# Substitutions in a minibinder against a Bacteroidota 3'-5' exonuclease

The target was a 3'-5' exonuclease from Bacteroidota.

Target sequence: MYAIIDIETSGGNHKNGKITEVAIYKHDGKKIVEEYTTLINPQTKIDWYVKKLTGITDEMVAKAPKFHEVAKQILDITRGCIFIAHNVEFDYGFIREEYKNLGYKFERKQLCTVKLSRKLLPGKKSYSLGKLCKEIGIELEDRHRASGDALATVKLFELLLEADSGKKLIPRPVIDPNQTSLF

Starting binder sequence: QNLTPDEQLERYRRIVYRAGEKVDERKAQGLPVSSRTEEALDKLFRYVYYRYKMRDNPDVERIIFGPEDDEDAGQTAQDAFDILERFLRQ

Here is the predicted structure of the unmutated complex.
Amino acid sequence: MYAIIDIETSGGNHKNGKITEVAIYKHDGKKIVEEYTTLINPQTKIDWYVKKLTGITDEMVAKAPKFHEVAKQILDITRGCIFIAHNVEFDYGFIREEYKNLGYKFERKQLCTVKLSRKLLPGKKSYSLGKLCKEIGIELEDRHRASGDALATVKLFELLLEADSGKKLIPRPVIDPNQTSLF
Amino acid sequence: QNLTPDEQLERYRRIVYRAGEKVDERKAQGLPVSSRTEEALDKLFRYVYYRYKMRDNPDVERIIFGPEDDEDAGQTAQDAFDILERFLRQ
Repeated sequence: MYAIIDIETSGGNHKNGKITEVAIYKHDGKKIVEEYTTLINPQTKIDWYVKKLTGITDEMVAKAPKFHEVAKQILDITRGCIFIAHNVEFDYGFIREEYKNLGYKFERKQLCTVKLSRKLLPGKKSYSLGKLCKEIGIELEDRHRASGDALATVKLFELLLEADSGKKLIPRPVIDPNQTSLF
Repeated sequence: QNLTPDEQLERYRRIVYRAGEKVDERKAQGLPVSSRTEEALDKLFRYVYYRYKMRDNPDVERIIFGPEDDEDAGQTAQDAFDILERFLRQ
């Protein structure tokens, strides 16, 4: 099982910023099987540039649940999954830091779609999500919102699964009707 | 200056914040903001966003500031920073 994740933040890095939006698509290697998307109250101001780019305002997130109020849902949907994101260290770092602030150690195996794309789809002009998707024909909706970017990452990941014909780079789920994903 | 890449990125983040607020204030007061300042702000804030989100991607500066071909030695993130720094001193 795979969990494809995108977040938006208040800005900066995981040490000085907070999550404002998360989108998670659980994927079995063939299709999306579960989805969870929410705004999150970061309990701090959102940087000017993030508000400008994402359209997520301080007023919008003030009405949203705090991270501790959604932490169980995120744990449940990602349980037994490989954590997948475009530049995965960004998203994973923020999520791990949020759990650390709750006194929990969040650990998952990680795969980065930037690194996978460089290996499996070489010779592209850019490996940023937007430009890569444009070059390979993936339609982008709701740019700079977590659900739209996460869905584009799902479509990219499906192409990467297909390109990994030797099955060497991306771990595959065990086909057992009574068993969850190996990861 | 011998700033690390992370320290320079934080400098860019801070100037984008300050310049962005000044631009918004000036527009709210009906005061002019040059197109050069607005373009520098737009490009630098996109650069800051992607540098944090894609820190291991070497292409971010070219994506934001470069032309489609790599032969144009045009604008850089530092060029945009310098424009905004001058704007803030006004």

All structures are predictions, and the binding outcomes were computed from their interfaces rather than measured.

1. Ile63→Asp, in helix 3, improved predicted binding. The isoleucine had only grazed target Ser126 and Lys131, whereas the aspartate hydrogen-bonded to target Ser126 and Ser128 and formed a salt bridge with Lys131. A carboxylate presumably suited this patch of hydroxyls and positive charge better than a hydrocarbon did. The variant became the parent sequence.

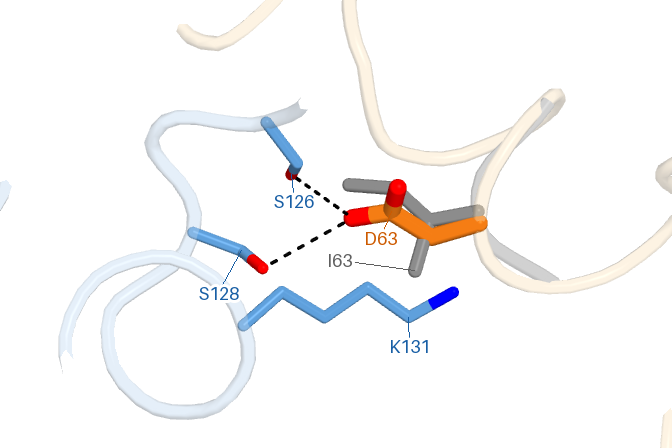
Ile63→Asp, with the old side chain in gray, the new one in orange, and target Ser126, Ser128 and Lys131 in blue. The close-ups each come from a single predicted structure, whose polar contacts are dashed; a bond that most other predictions lack is treated as absent in the text.

2. Val48→Leu, in helix 2, left predicted binding essentially unchanged. Both side chains rested against target Tyr49, so the extra carbon apparently added little to an existing hydrophobic contact. Valine stayed.

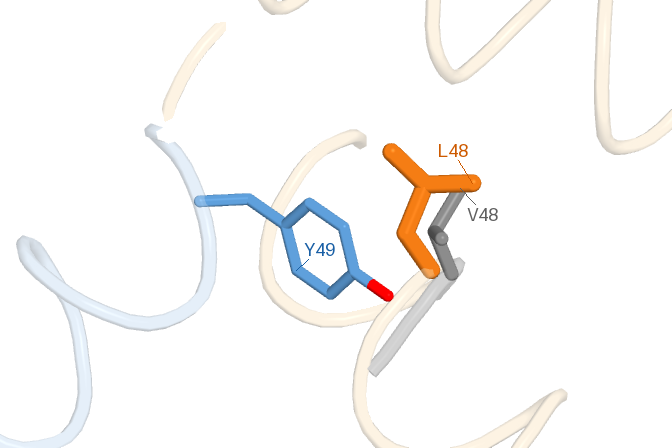
Val48→Leu beside target Tyr49.

3. With Phe45→Ala, in helix 2, predicted affinity rose sharply. The phenylalanine had lain against target Trp48, Tyr49, Lys52 and Leu53, while alanine kept only the contact with target Tyr49. Lost packing does not explain a gain, but the rigid ring may have kept the surrounding interface from settling. Elsewhere, binder Arg13 now packed against target Asp47, and binder Met54 against target Ser128. The substitution was carried forward.

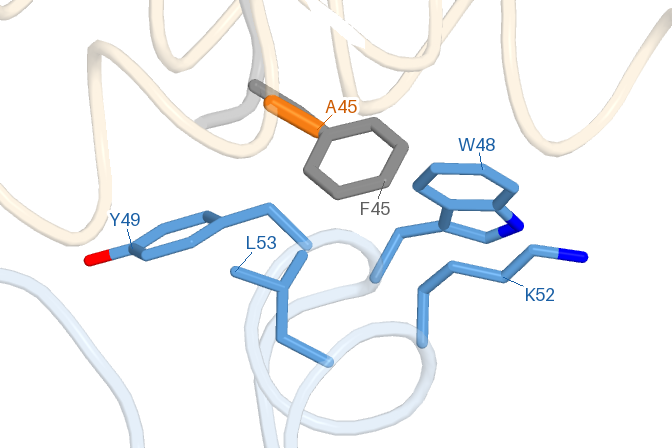
Phe45→Ala with target Trp48, Tyr49, Lys52 and Leu53.

4. Arg62→Gln, in helix 3, was predicted to be neutral and was not kept. The arginine had donated a hydrogen bond to the backbone of target Lys125, and glutamine found no lasting partner. That bond seems to have contributed little.

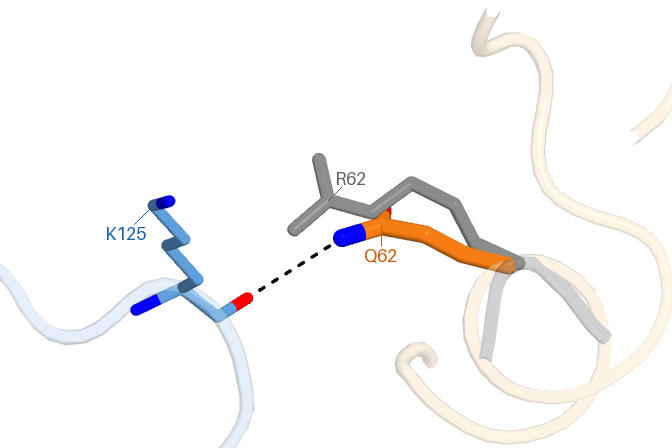
Arg62→Gln near target Lys125.

5. The Met54→Gln variant, altered in the loop after helix 2, was predicted to bind more weakly. Methionine had touched target His86, Val114 and Ser128; glutamine reached only Ser128, and binder Asp63 lost its hydrogen bond to that serine. A polar amide was probably a poor replacement for a thioether on this partly nonpolar surface. The parent sequence kept methionine.

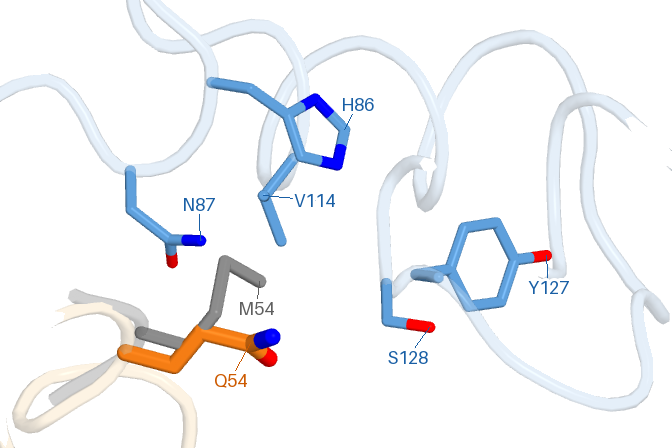
Met54→Gln among target His86, Asn87, Val114, Tyr127 and Ser128.

6. Tyr52→Glu, in helix 2, reduced predicted binding and was discarded. The tyrosine had covered target Gly12 and Asn13. Glutamate hydrogen-bonded to the target's Gly12 backbone and Tyr49, but gave up the Asn13 contact, and the backbone of binder Gly20 lost its bond to target Trp48. The new bonds may not have repaid the cost of stripping water from a charge and removing a flat ring.

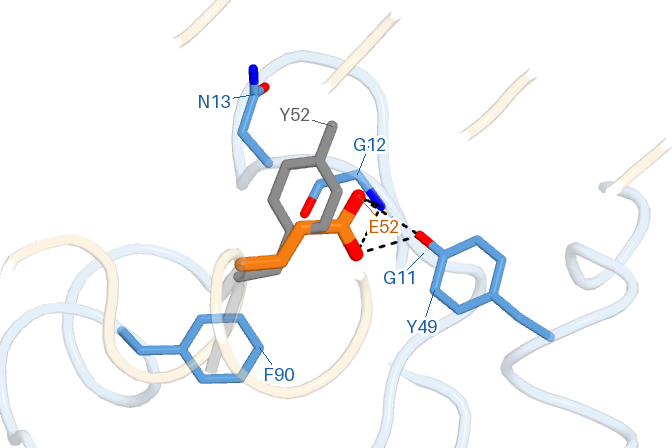
Tyr52→Glu with target Gly11, Gly12, Asn13, Tyr49 and Phe90.

7. Predicted affinity held about level with Asp56→Asn, in the loop after helix 2. The aspartate had sat near the like charge of target Glu89, and asparagine removed that pairing without forming a stable contact. Any repulsion was probably weak, and aspartate was retained.

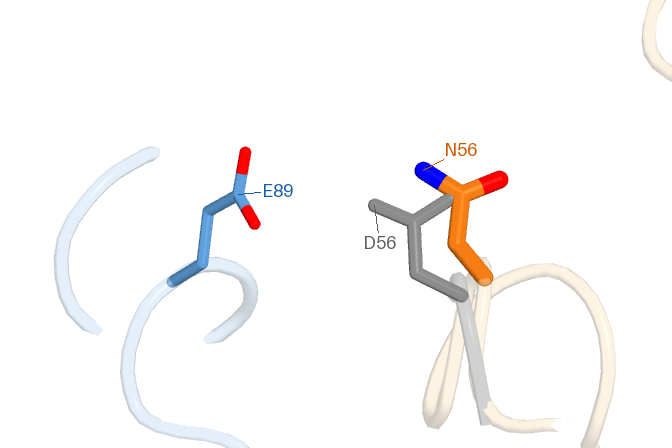
Asp56→Asn near target Glu89.

8. Tyr17→Asn, in helix 1, was predicted to be beneficial. Tyrosine had merely brushed target Asp47 and Trp48. Asparagine packed against both and hydrogen-bonded to Asp47 and to the backbone of target Trp48 and Tyr49, while binder Arg13 traded packing on target Asp47 and Tyr49 for contacts with target Gly12 and Asn16. The short amide, both donor and acceptor, seems to have matched polar groups that the ring could not use. It joined the parent sequence.

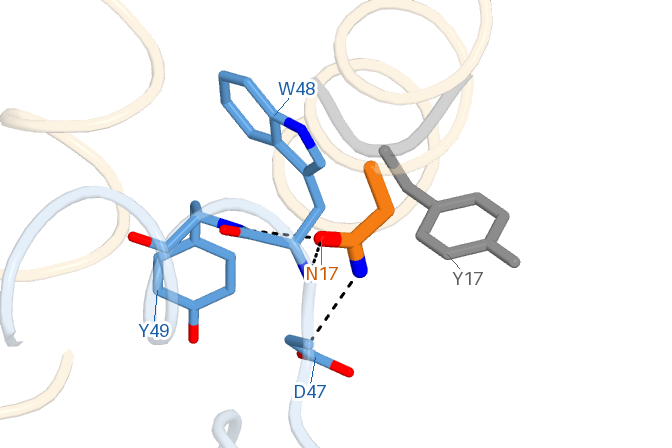
Tyr17→Asn with target Asp47, Trp48 and Tyr49.

9. Tyr50→Thr, in helix 2, made no clear difference to predicted binding. Threonine lost the tyrosine's hydrogen bonds to target Arg143 and His144, along with its packing on the histidine. Neighbouring binder Tyr49 picked up a bond to target His144, which may have compensated. The variant was set aside.

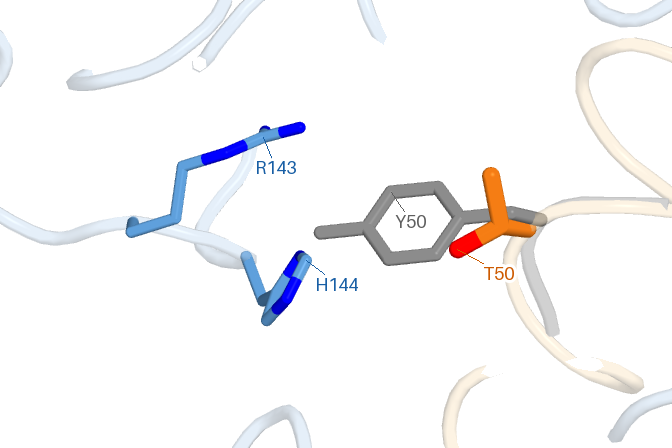
Tyr50→Thr beside target Arg143 and His144.

10. Asp56→Asn, repeated in the parent sequence that now carried Asn17, was again predicted to be neutral. This time neither residue engaged the target from the loop, so the charge had no obvious role. Aspartate remained.

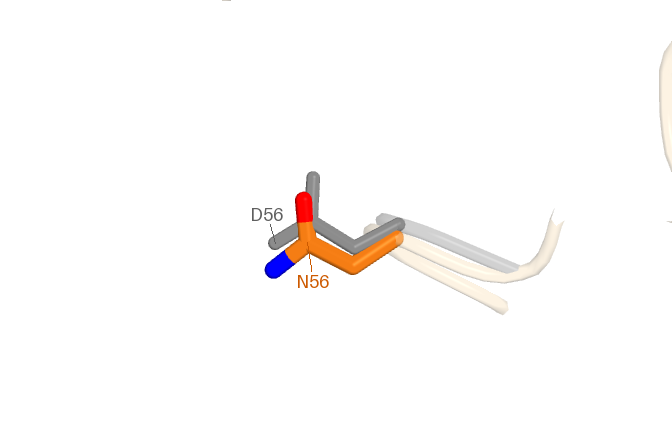
Asp56→Asn, with no target residue close enough to draw.

11. The Arg46→Tyr variant, in helix 2, was predicted to bind about as well as the parent sequence and was not adopted. Both residues leaned on target Leu53, suggesting that arginine's aliphatic stem and an aromatic ring served that leucine similarly.

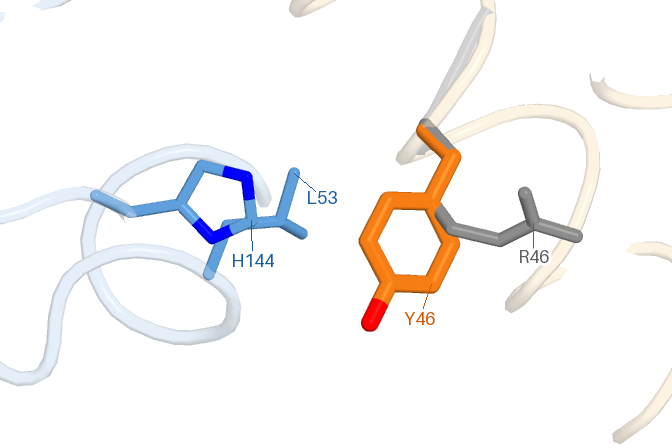
Arg46→Tyr with target Leu53 and His144.

12. Predicted binding was unchanged by Ala45→Met, in helix 2. Alanine by now made only glancing contacts, whereas methionine packed against target Trp48, Lys52 and Leu53. Since a large, flexible side chain was tolerated, phenylalanine's drawback may have been shape or rigidity more than size. Alanine stayed.

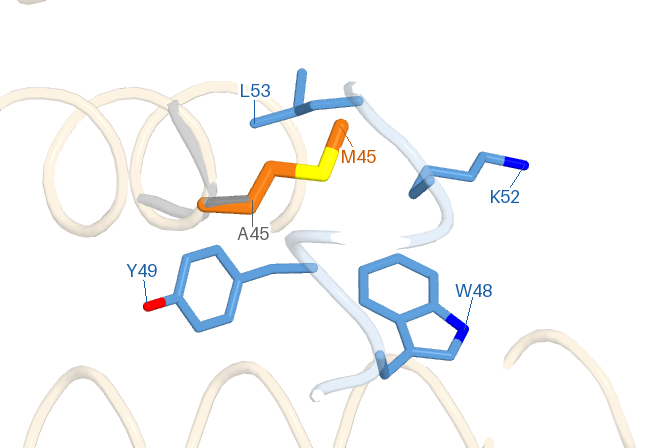
Ala45→Met among target Trp48, Tyr49, Lys52 and Leu53.

13. Lys27→Leu, in helix 1, was neutral in the prediction and was not kept. Neither side chain held a contact with the target, which probably explains why exchanging a charge for a hydrocarbon mattered so little.

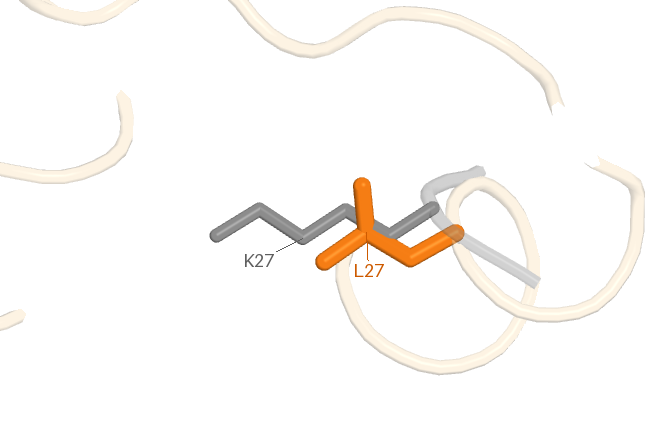
Lys27→Leu, with no target residue within drawing range.

14. With Asn57→Asp, in the loop before helix 3, predicted affinity stayed about the same. A hydrogen bond to target Arg118 became a salt bridge. The added attraction may have been offset by the greater cost of desolvating a carboxylate, and asparagine was retained.

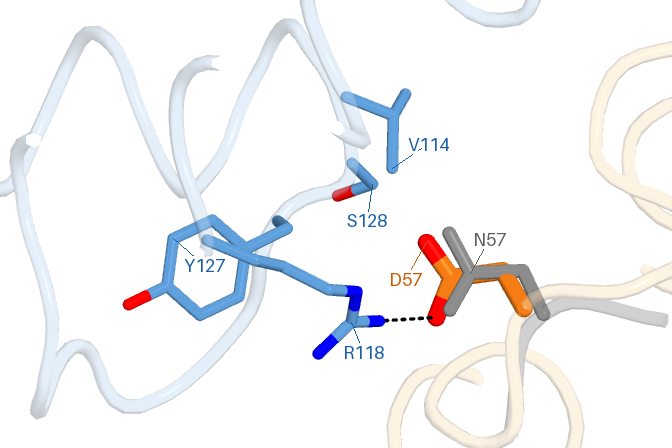
Asn57→Asp with target Val114, Arg118, Tyr127 and Ser128.

15. Met54→Phe, in the same loop, was predicted to be neutral. Methionine lay against target His86 and Ser128, and phenylalanine against target His86 and Asn87. Taken with the glutamine variant, this suggested that nonpolar character mattered more here than exact shape. Methionine remained.

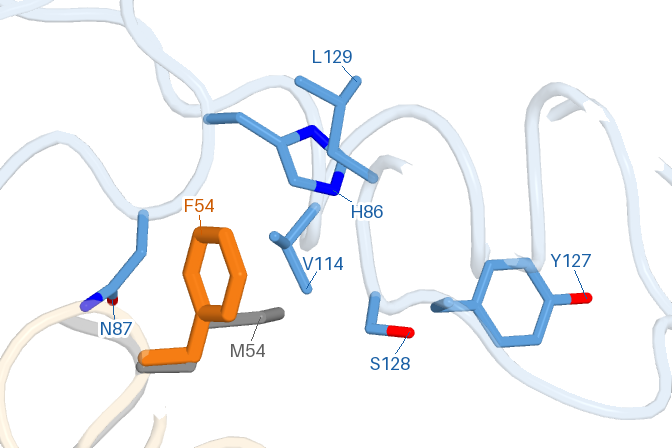
Met54→Phe among target His86, Asn87, Val114, Tyr127, Ser128 and Leu129.

16. Ser34→Pro left predicted binding where it was and was not carried forward. The position lay in the loop between helices 1 and 2, where neither residue engaged the target. Any stiffening by proline brought no apparent benefit.

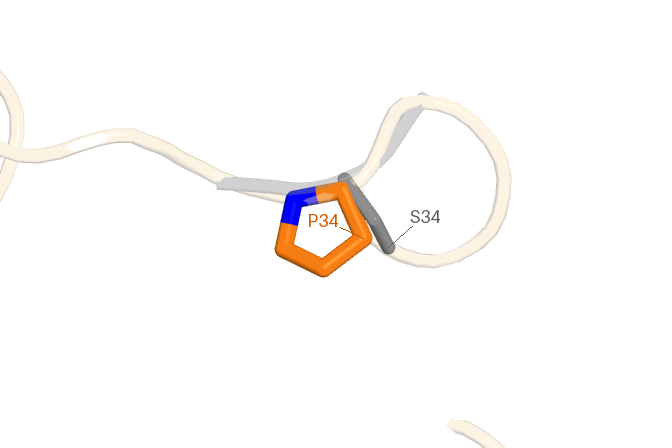
Ser34→Pro, with no target residue near enough to show.

17. The Ala45→Thr variant, in helix 2, was predicted to bind neither better nor worse. Threonine packed against target Trp48, Tyr49 and Leu53, which alanine only skimmed. As with methionine, fuller contact brought no clear advantage, and alanine was kept.

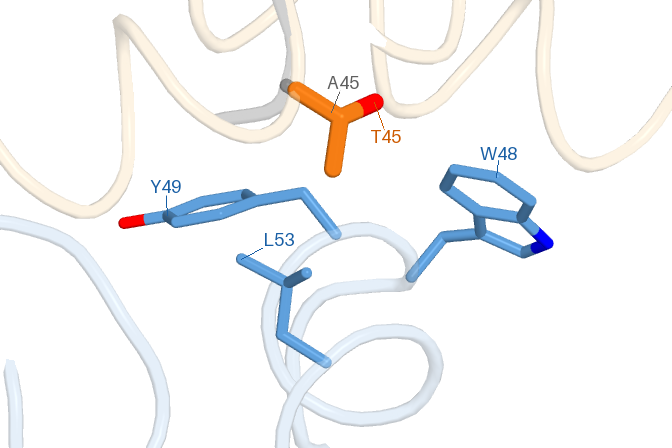
Ala45→Thr with target Trp48, Tyr49 and Leu53.

The best design overall was Tyr17→Asn/Phe45→Ala/Ile63→Asp. It was predicted to bind far better than the starting sequence, and its interface was modelled with confidence.

Final binder sequence: QNLTPDEQLERYRRIVNRAGEKVDERKAQGLPVSSRTEEALDKLARYVYYRYKMRDNPDVERDIFGPEDDEDAGQTAQDAFDILERFLRQ

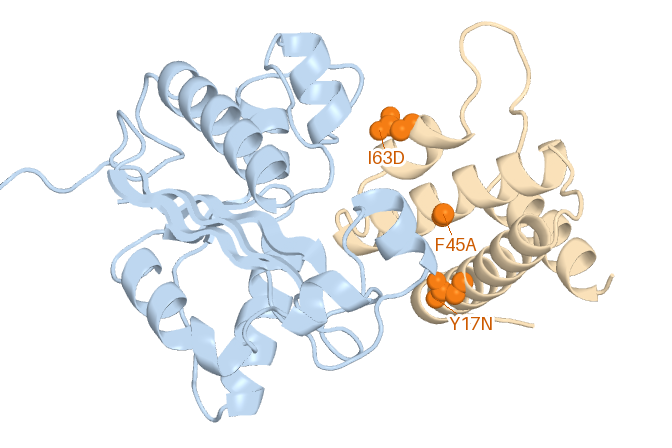
The final complex, with the target in pale blue, the binder in pale orange and the side chains of Tyr17→Asn/Phe45→Ala/Ile63→Asp as orange spheres.

Against this target, the predictions favored short polar side chains at two binder positions: asparagine at 17, facing target Asp47 and the adjoining backbone, and aspartate at 63, facing target Ser126, Ser128 and Lys131. They also favored a nonpolar residue, methionine or phenylalanine, at binder position 54 beside target His86, and tyrosine at 52 over target Gly12 and Asn13. At binder position 45, alanine sufficed, and methionine and threonine were tolerated.

The final interface also included salt bridges from binder Arg13 to target Asp47 and from binder Lys53 to target Asp6 and Glu8, with binder Val16, Leu41 and Tyr49 packing around the target's Trp48 and Tyr49. These binder positions were never varied, so their preferences remain untested.

The predictions argued against phenylalanine at binder position 45, glutamate at 52 and glutamine at 54, and against leaving tyrosine at 17 or isoleucine at 63 opposite polar groups they scarcely engaged. Extra contacts alone did not reliably raise predicted affinity; the match of shape and polarity to each patch of the target appeared to matter more.